# Nanobody swaps against a Methylobacteriaceae phasin

The surface that the binder covered on this target, a phasin protein from Methylobacteriaceae, was almost entirely helical. It mixed leucine, methionine, alanine and tyrosine with acidic and basic side chains, and it included an arginine from a loop. The binder was a nanobody (VHH) of 113 residues. All structures and binding outcomes described here were computed, not measured.

Target sequence: MSVETLRQQGADACRAYFAELGDDFTELTAAGRGDMVMMALTARAITSASEAVGIHDAANMQTFAEGFVKQANAEIQVLRGKLLITPTLNRCRTL

Starting nanobody: DVQLQASGGGSVQAGGSLRLSCVASQNLGSNVLLGWYRQVPGSQRERVALIFGEITNYAGSVEGRFTISRDNAKNSIYLQMNNLKPEDSAVYYCRALLRRSYWGQGTQVTVSS

Residues are numbered sequentially along each chain, not by an antibody scheme. Each design was made from the current lead, the best design up to that point, and compared with it. The starting nanobody was the first lead, and modelling could not place it reliably on the target.

## The CDR3 and CDR2 loops

R95W, when placed in the current lead, shifted predicted binding unfavorably. The swap traded a positive charge in CDR3 for a large aromatic ring. Neither version settled into a dependable pose, so there were no contacts to explain the decline, and the starting nanobody remained the lead.

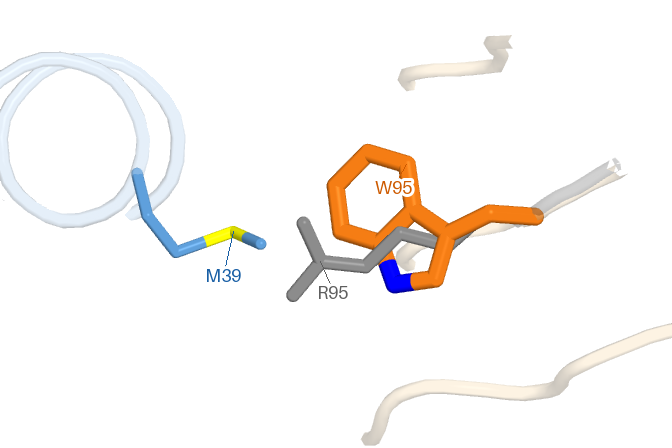
R95W near target M39, with the old binder laid onto the new pose, the old side chain in gray, the new one in orange and target residues in blue. Each close-up shows one of several predicted models, with close polar atoms joined by dashes; the text follows the consensus of the predictions, so the two can differ.

Carrying L98W+R100I, the binder was predicted to bind worse than the current lead. Together the swaps made CDR3 more hydrophobic and removed a charge. Its position on the target stayed uncertain, and both were dropped.

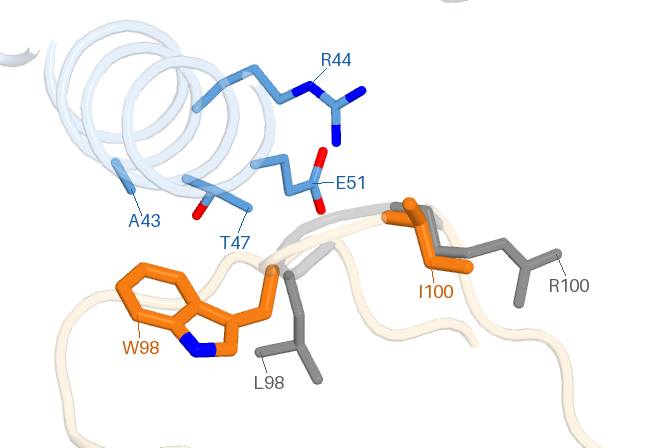
L98W+R100I near target A43, R44, T47 and E51, with the old binder laid onto the new pose.

The modelled interface for F52W+R95L was likely worse than that of the current lead. This design enlarged an aromatic ring in CDR2 and replaced the CDR3 arginine with a nonpolar residue. Again no reliable pose emerged, and the lead was unchanged.

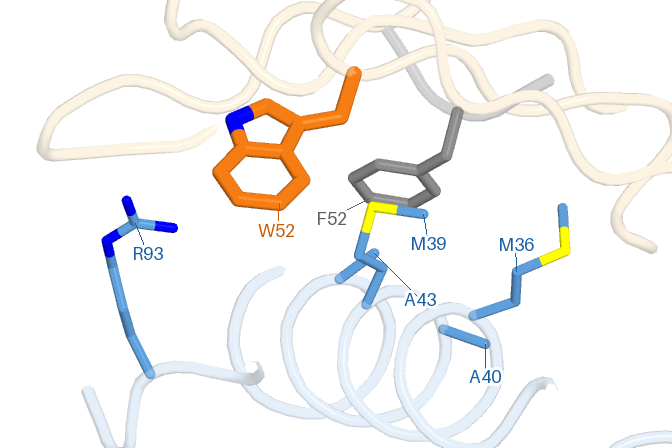
F52W with target M36, M39, A40 and A43.

The next design brought in L50F+R100K, and the predicted outcome was a decline. It added a ring to CDR2 while keeping the positive charge at CDR3 position 100. With the binder still unplaced, the loss could not be traced to any contact, and neither swap was kept.

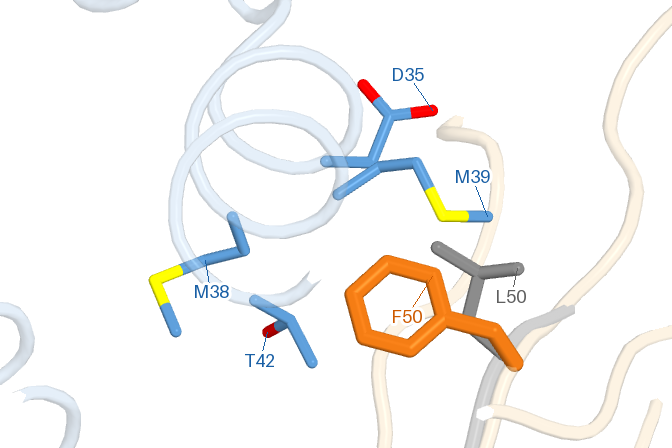
L50F near target D35, M38, M39 and T42, with the old binder laid onto the new pose.

Placed in the current lead, F52W+R100K moved predicted binding in the wrong direction. Both swaps had appeared with other partners, and combining them left the pose just as uncertain. Every design so far had introduced a larger aromatic side chain, and none had displaced the starting nanobody.

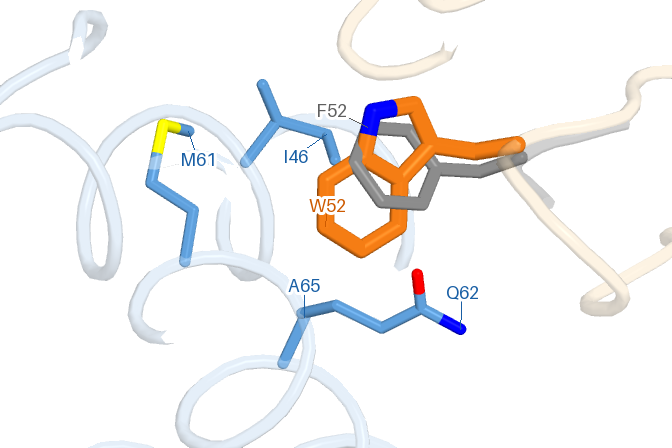
F52W near target I46, M61, Q62 and A65, with the old binder laid onto the new pose.

## CDR2 and the surface around target M36 and M39

With F52L+I55N, the binder was predicted to bind far better than the current lead. A well-defined pose appeared for the first time. In CDR2, L52 rested against target M39 and A40, and N55 lay against target M36 and M39. Methionine and alanine offer a nonpolar surface that leucine may fit more easily than a rigid ring, while asparagine may suit the local backbone better than isoleucine. The swaps came together, so neither could take sole credit. This design became the lead.

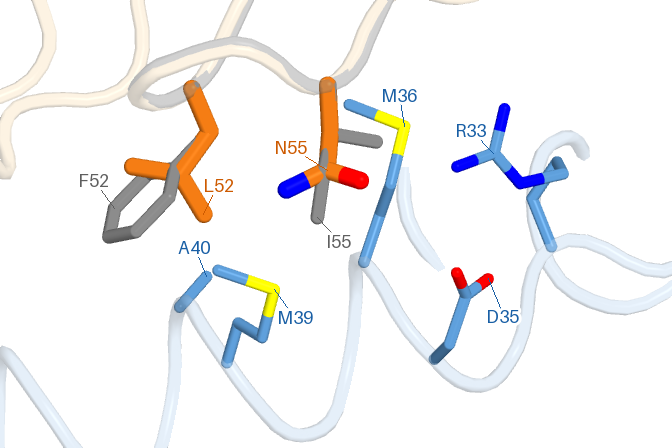
F52L+I55N with target R33, D35, M36, M39 and A40, with the old binder laid onto the new pose.

For L52F+S101H, the computed interface was likely far worse than the current lead's. Binder L52 had packed against target M39 and A40, and S101 in CDR3 had formed a hydrogen bond with target E20. After the swaps, the binder no longer had a trustworthy pose. The returning phenylalanine may have fitted poorly, or histidine may have been too large to stand in for the serine hydroxyl. The design could not separate these possibilities and was set aside.

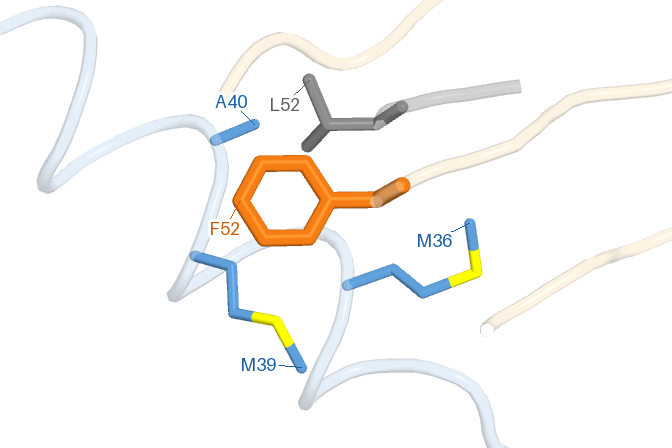
L52F with target M36, M39 and A40.

A single swap, N57T, was then made in CDR2, with essentially no change in predicted binding. Threonine lay against target L28 and M36, just as asparagine had. Either small polar side chain apparently covered this spot adequately, and the lead kept N57.

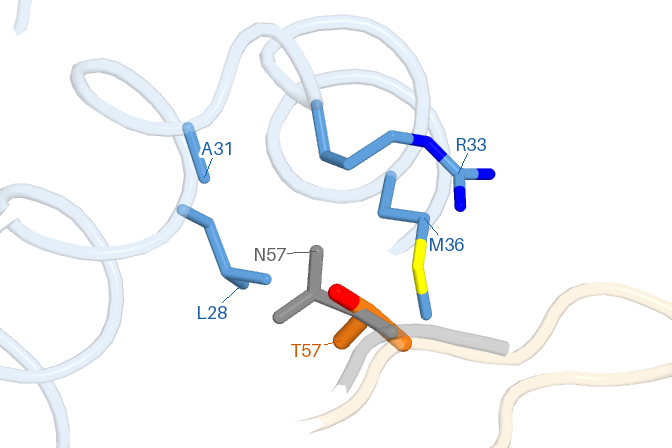
N57T with target L28, A31, R33 and M36.

N57D, when placed in the current lead, left predicted binding about where it was. Aspartate still touched target L28 but no longer reached M36, and binder L33 in CDR1 lost its packing against target L21. That a charge and these losses cost so little suggested a tolerant position. The swap was not carried forward.

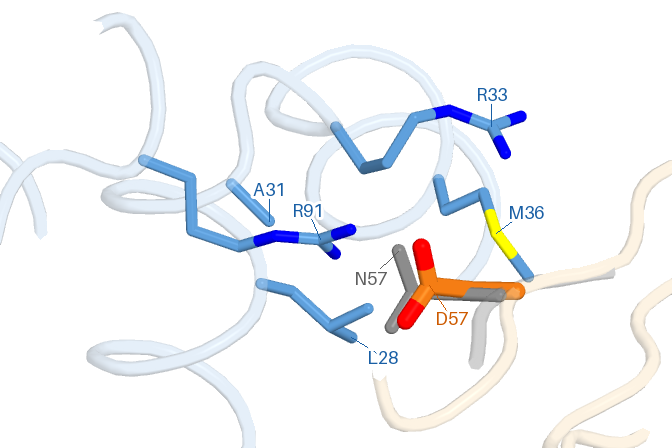
N57D with target L28, A31, R33 and M36.

## CDR3 beside target Y17, L21 and R44

Carrying L97V+L98I, the binder was expected to bind better than the current lead. V97 sat against target Y17 and L21, as L97 had, and I98 kept the backbone hydrogen bond that L98 had made with target R44. The unchanged contacts did not explain the gain, although a shorter side chain at 97 might nestle more comfortably against the tyrosine and leucine. Both swaps entered the lead.

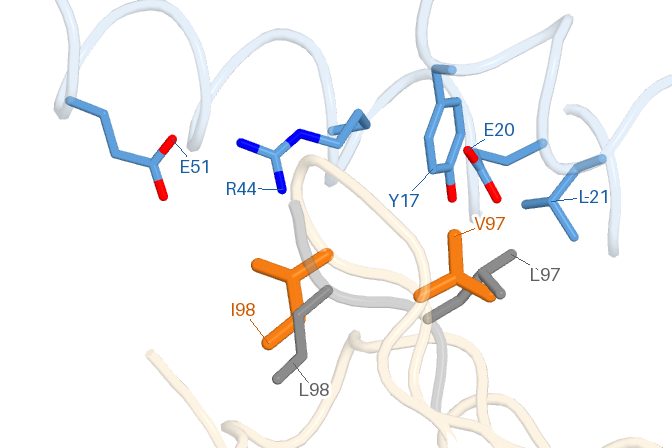
L97V+L98I with target Y17, E20, L21, R44 and E51.

The predicted interface for V97I+I98T was likely on a par with that of the current lead. I97 preserved the packing against target Y17 and L21. T98 lost the backbone hydrogen bond to target R44 and only grazed that residue and Y17. The bond thus seemed dispensable, unless one swap had offset the other. The lead stayed as it was.

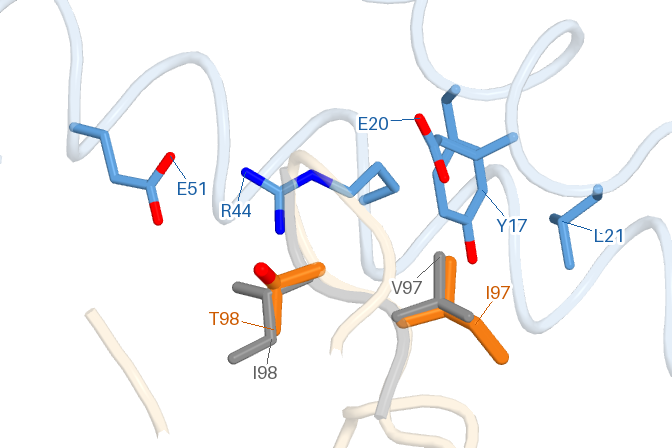
V97I+I98T with target Y17, E20, L21, R44 and E51.

The binder next received I98L, and the outcome for predicted binding was an improvement. The restored leucine merely brushed target Y17 and R44, without the backbone hydrogen bond that I98 had made, so the contacts gave no reason for the gain. This design became the lead. It differed from the F52L+I55N design only by L97V, which pointed to valine as the useful half of L97V+L98I.

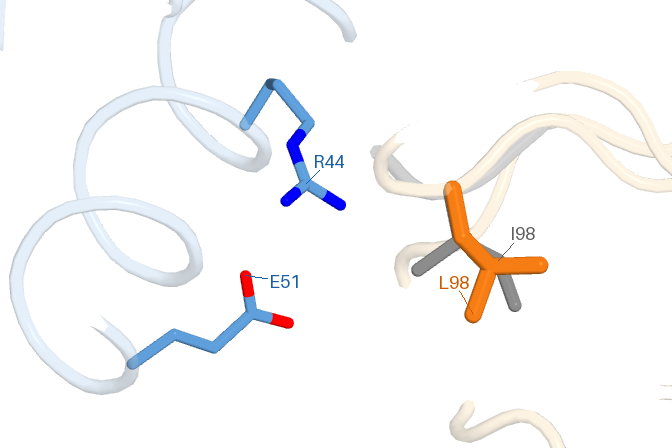
I98L with target R44 and E51.

## CDR2 beside target L28, R33 and M36

Introducing N55V+N57T into the current lead shifted predicted binding sharply for the worse. The binder moved on the target. Position 55 went from target M36 and M39 to R33 and M36, while position 57 touched target E27 as well as L28. Binder L52 left target M39, and binder T56 lost its backbone hydrogen bond to target R33. New packing of binder L50 on target D24, and of L52 on target L28, evidently did not compensate.

N57T alone had been neutral in an earlier lead, so suspicion fell on V55. Like the original isoleucine, valine branches at its beta carbon, which restricts the backbone shapes it can adopt. Both swaps were discarded.

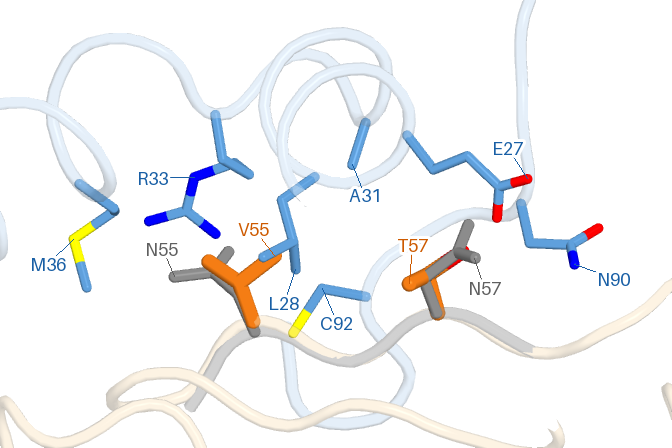
N55V+N57T with target E27, L28, A31, R33 and M36, with the old binder laid onto the new pose.

Carrying N55A, the binder was predicted to bind much like the current lead. Alanine kept the packing against target M36 and M39, which implied that the asparagine amide was not essential. What the two residues shared was a compact side chain with no beta branch. The lead retained N55.

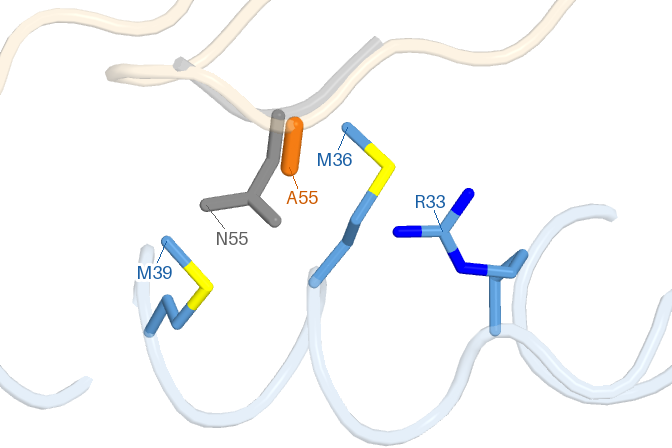
N55A with target R33, M36 and M39.

The modelled interface for N57T+A59V was likely better than the current lead's. T57 reached target M36 as well as L28, whereas N57 had touched only L28 in this lead. Framework residue R47 of the binder gained packing against target L28, while binder L50 left that residue and N55 left target M36. Position 59, also in CDR2, made no lasting contact as alanine or valine, so any effect there was presumably indirect. Since N57T alone had been neutral earlier, the gain could not be assigned to it, and both swaps were carried forward.

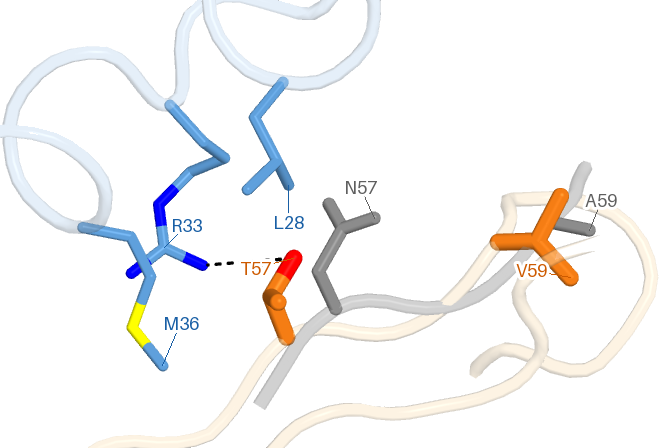
N57T+A59V with target L28, R33 and M36.

## CDR1 and CDR3 at target A43 and Y17

The pair N31K+V97M was then made, and the predicted outcome was a steep decline. In CDR1, N31 had packed against target A43, but the long, charged lysine hardly met it. In CDR3, V97 had contacted target Y17, E20 and L21, whereas the longer, more flexible methionine kept only L21. Binder R47 also lost target L28. Recovered contacts, between binder N55 and target M36 and between the binder L98 backbone and target R44, did not make up the difference. Either swap could have been responsible, and neither was kept.

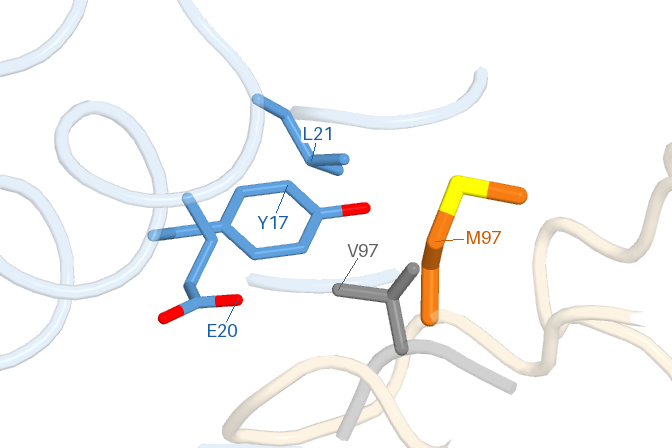
V97M with target Y17, E20 and L21.

## What the predictions favored on this surface

The best design overall was the lead produced by N57T+A59V. Relative to the start it carried F52L+I55N+N57T+A59V+L97V, and it was predicted to bind far better, with a confidently modelled interface.

Final nanobody: DVQLQASGGGSVQAGGSLRLSCVASQNLGSNVLLGWYRQVPGSQRERVALILGENTTYVGSVEGRFTISRDNAKNSIYLQMNNLKPEDSAVYYCRAVLRRSYWGQGTQVTVSS

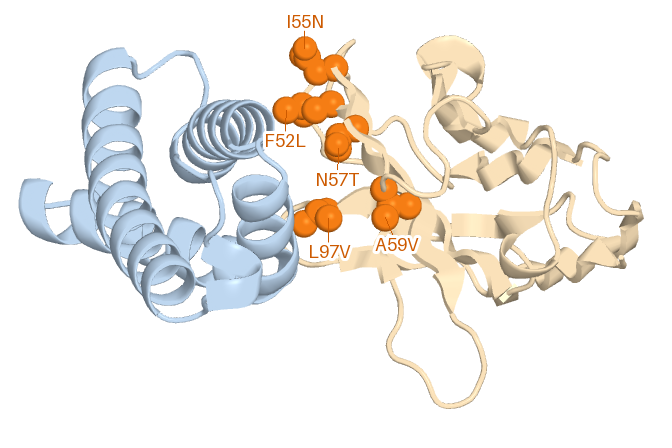
The whole final complex, with the target in pale blue, the binder in pale orange and the side chains that differ from the start as orange spheres.

The predictions favored modestly sized side chains against the target's nonpolar patches. In CDR2, that meant leucine at 52 on target M39, A40 and A43, and asparagine or alanine at 55 beside target M39. Position 57, at target L28, tolerated asparagine, threonine or aspartate, and the best design paired T57 with V59. In CDR3, valine at 97 suited target Y17, E20 and L21, with isoleucine a possible alternative. Leucine was preferred to isoleucine at 98 despite making little contact.

The target's acidic residues were met by polar partners present from the start. Binder R95 formed salt bridges with target E20 and D24 and a hydrogen bond to the E20 backbone. Binder S101 also hydrogen-bonded to target E20, as framework Y37 did to target D24. Binder T56 made a backbone hydrogen bond with target R33, while binder N31, L33 and R47 rested on target A43, L21 and L28, respectively. These looked worth preserving, although most were never tested alone.

The predictions disfavored replacing binder R95 and every design that introduced an aromatic ring or enlarged one. They also argued against beta-branched residues at 55 and longer side chains at 31, 97 and 101, though that evidence came from paired swaps. A backbone hydrogen bond to target R44 did not track with better predicted binding, and gave little reason to disturb the compact packing in CDR2 and CDR3.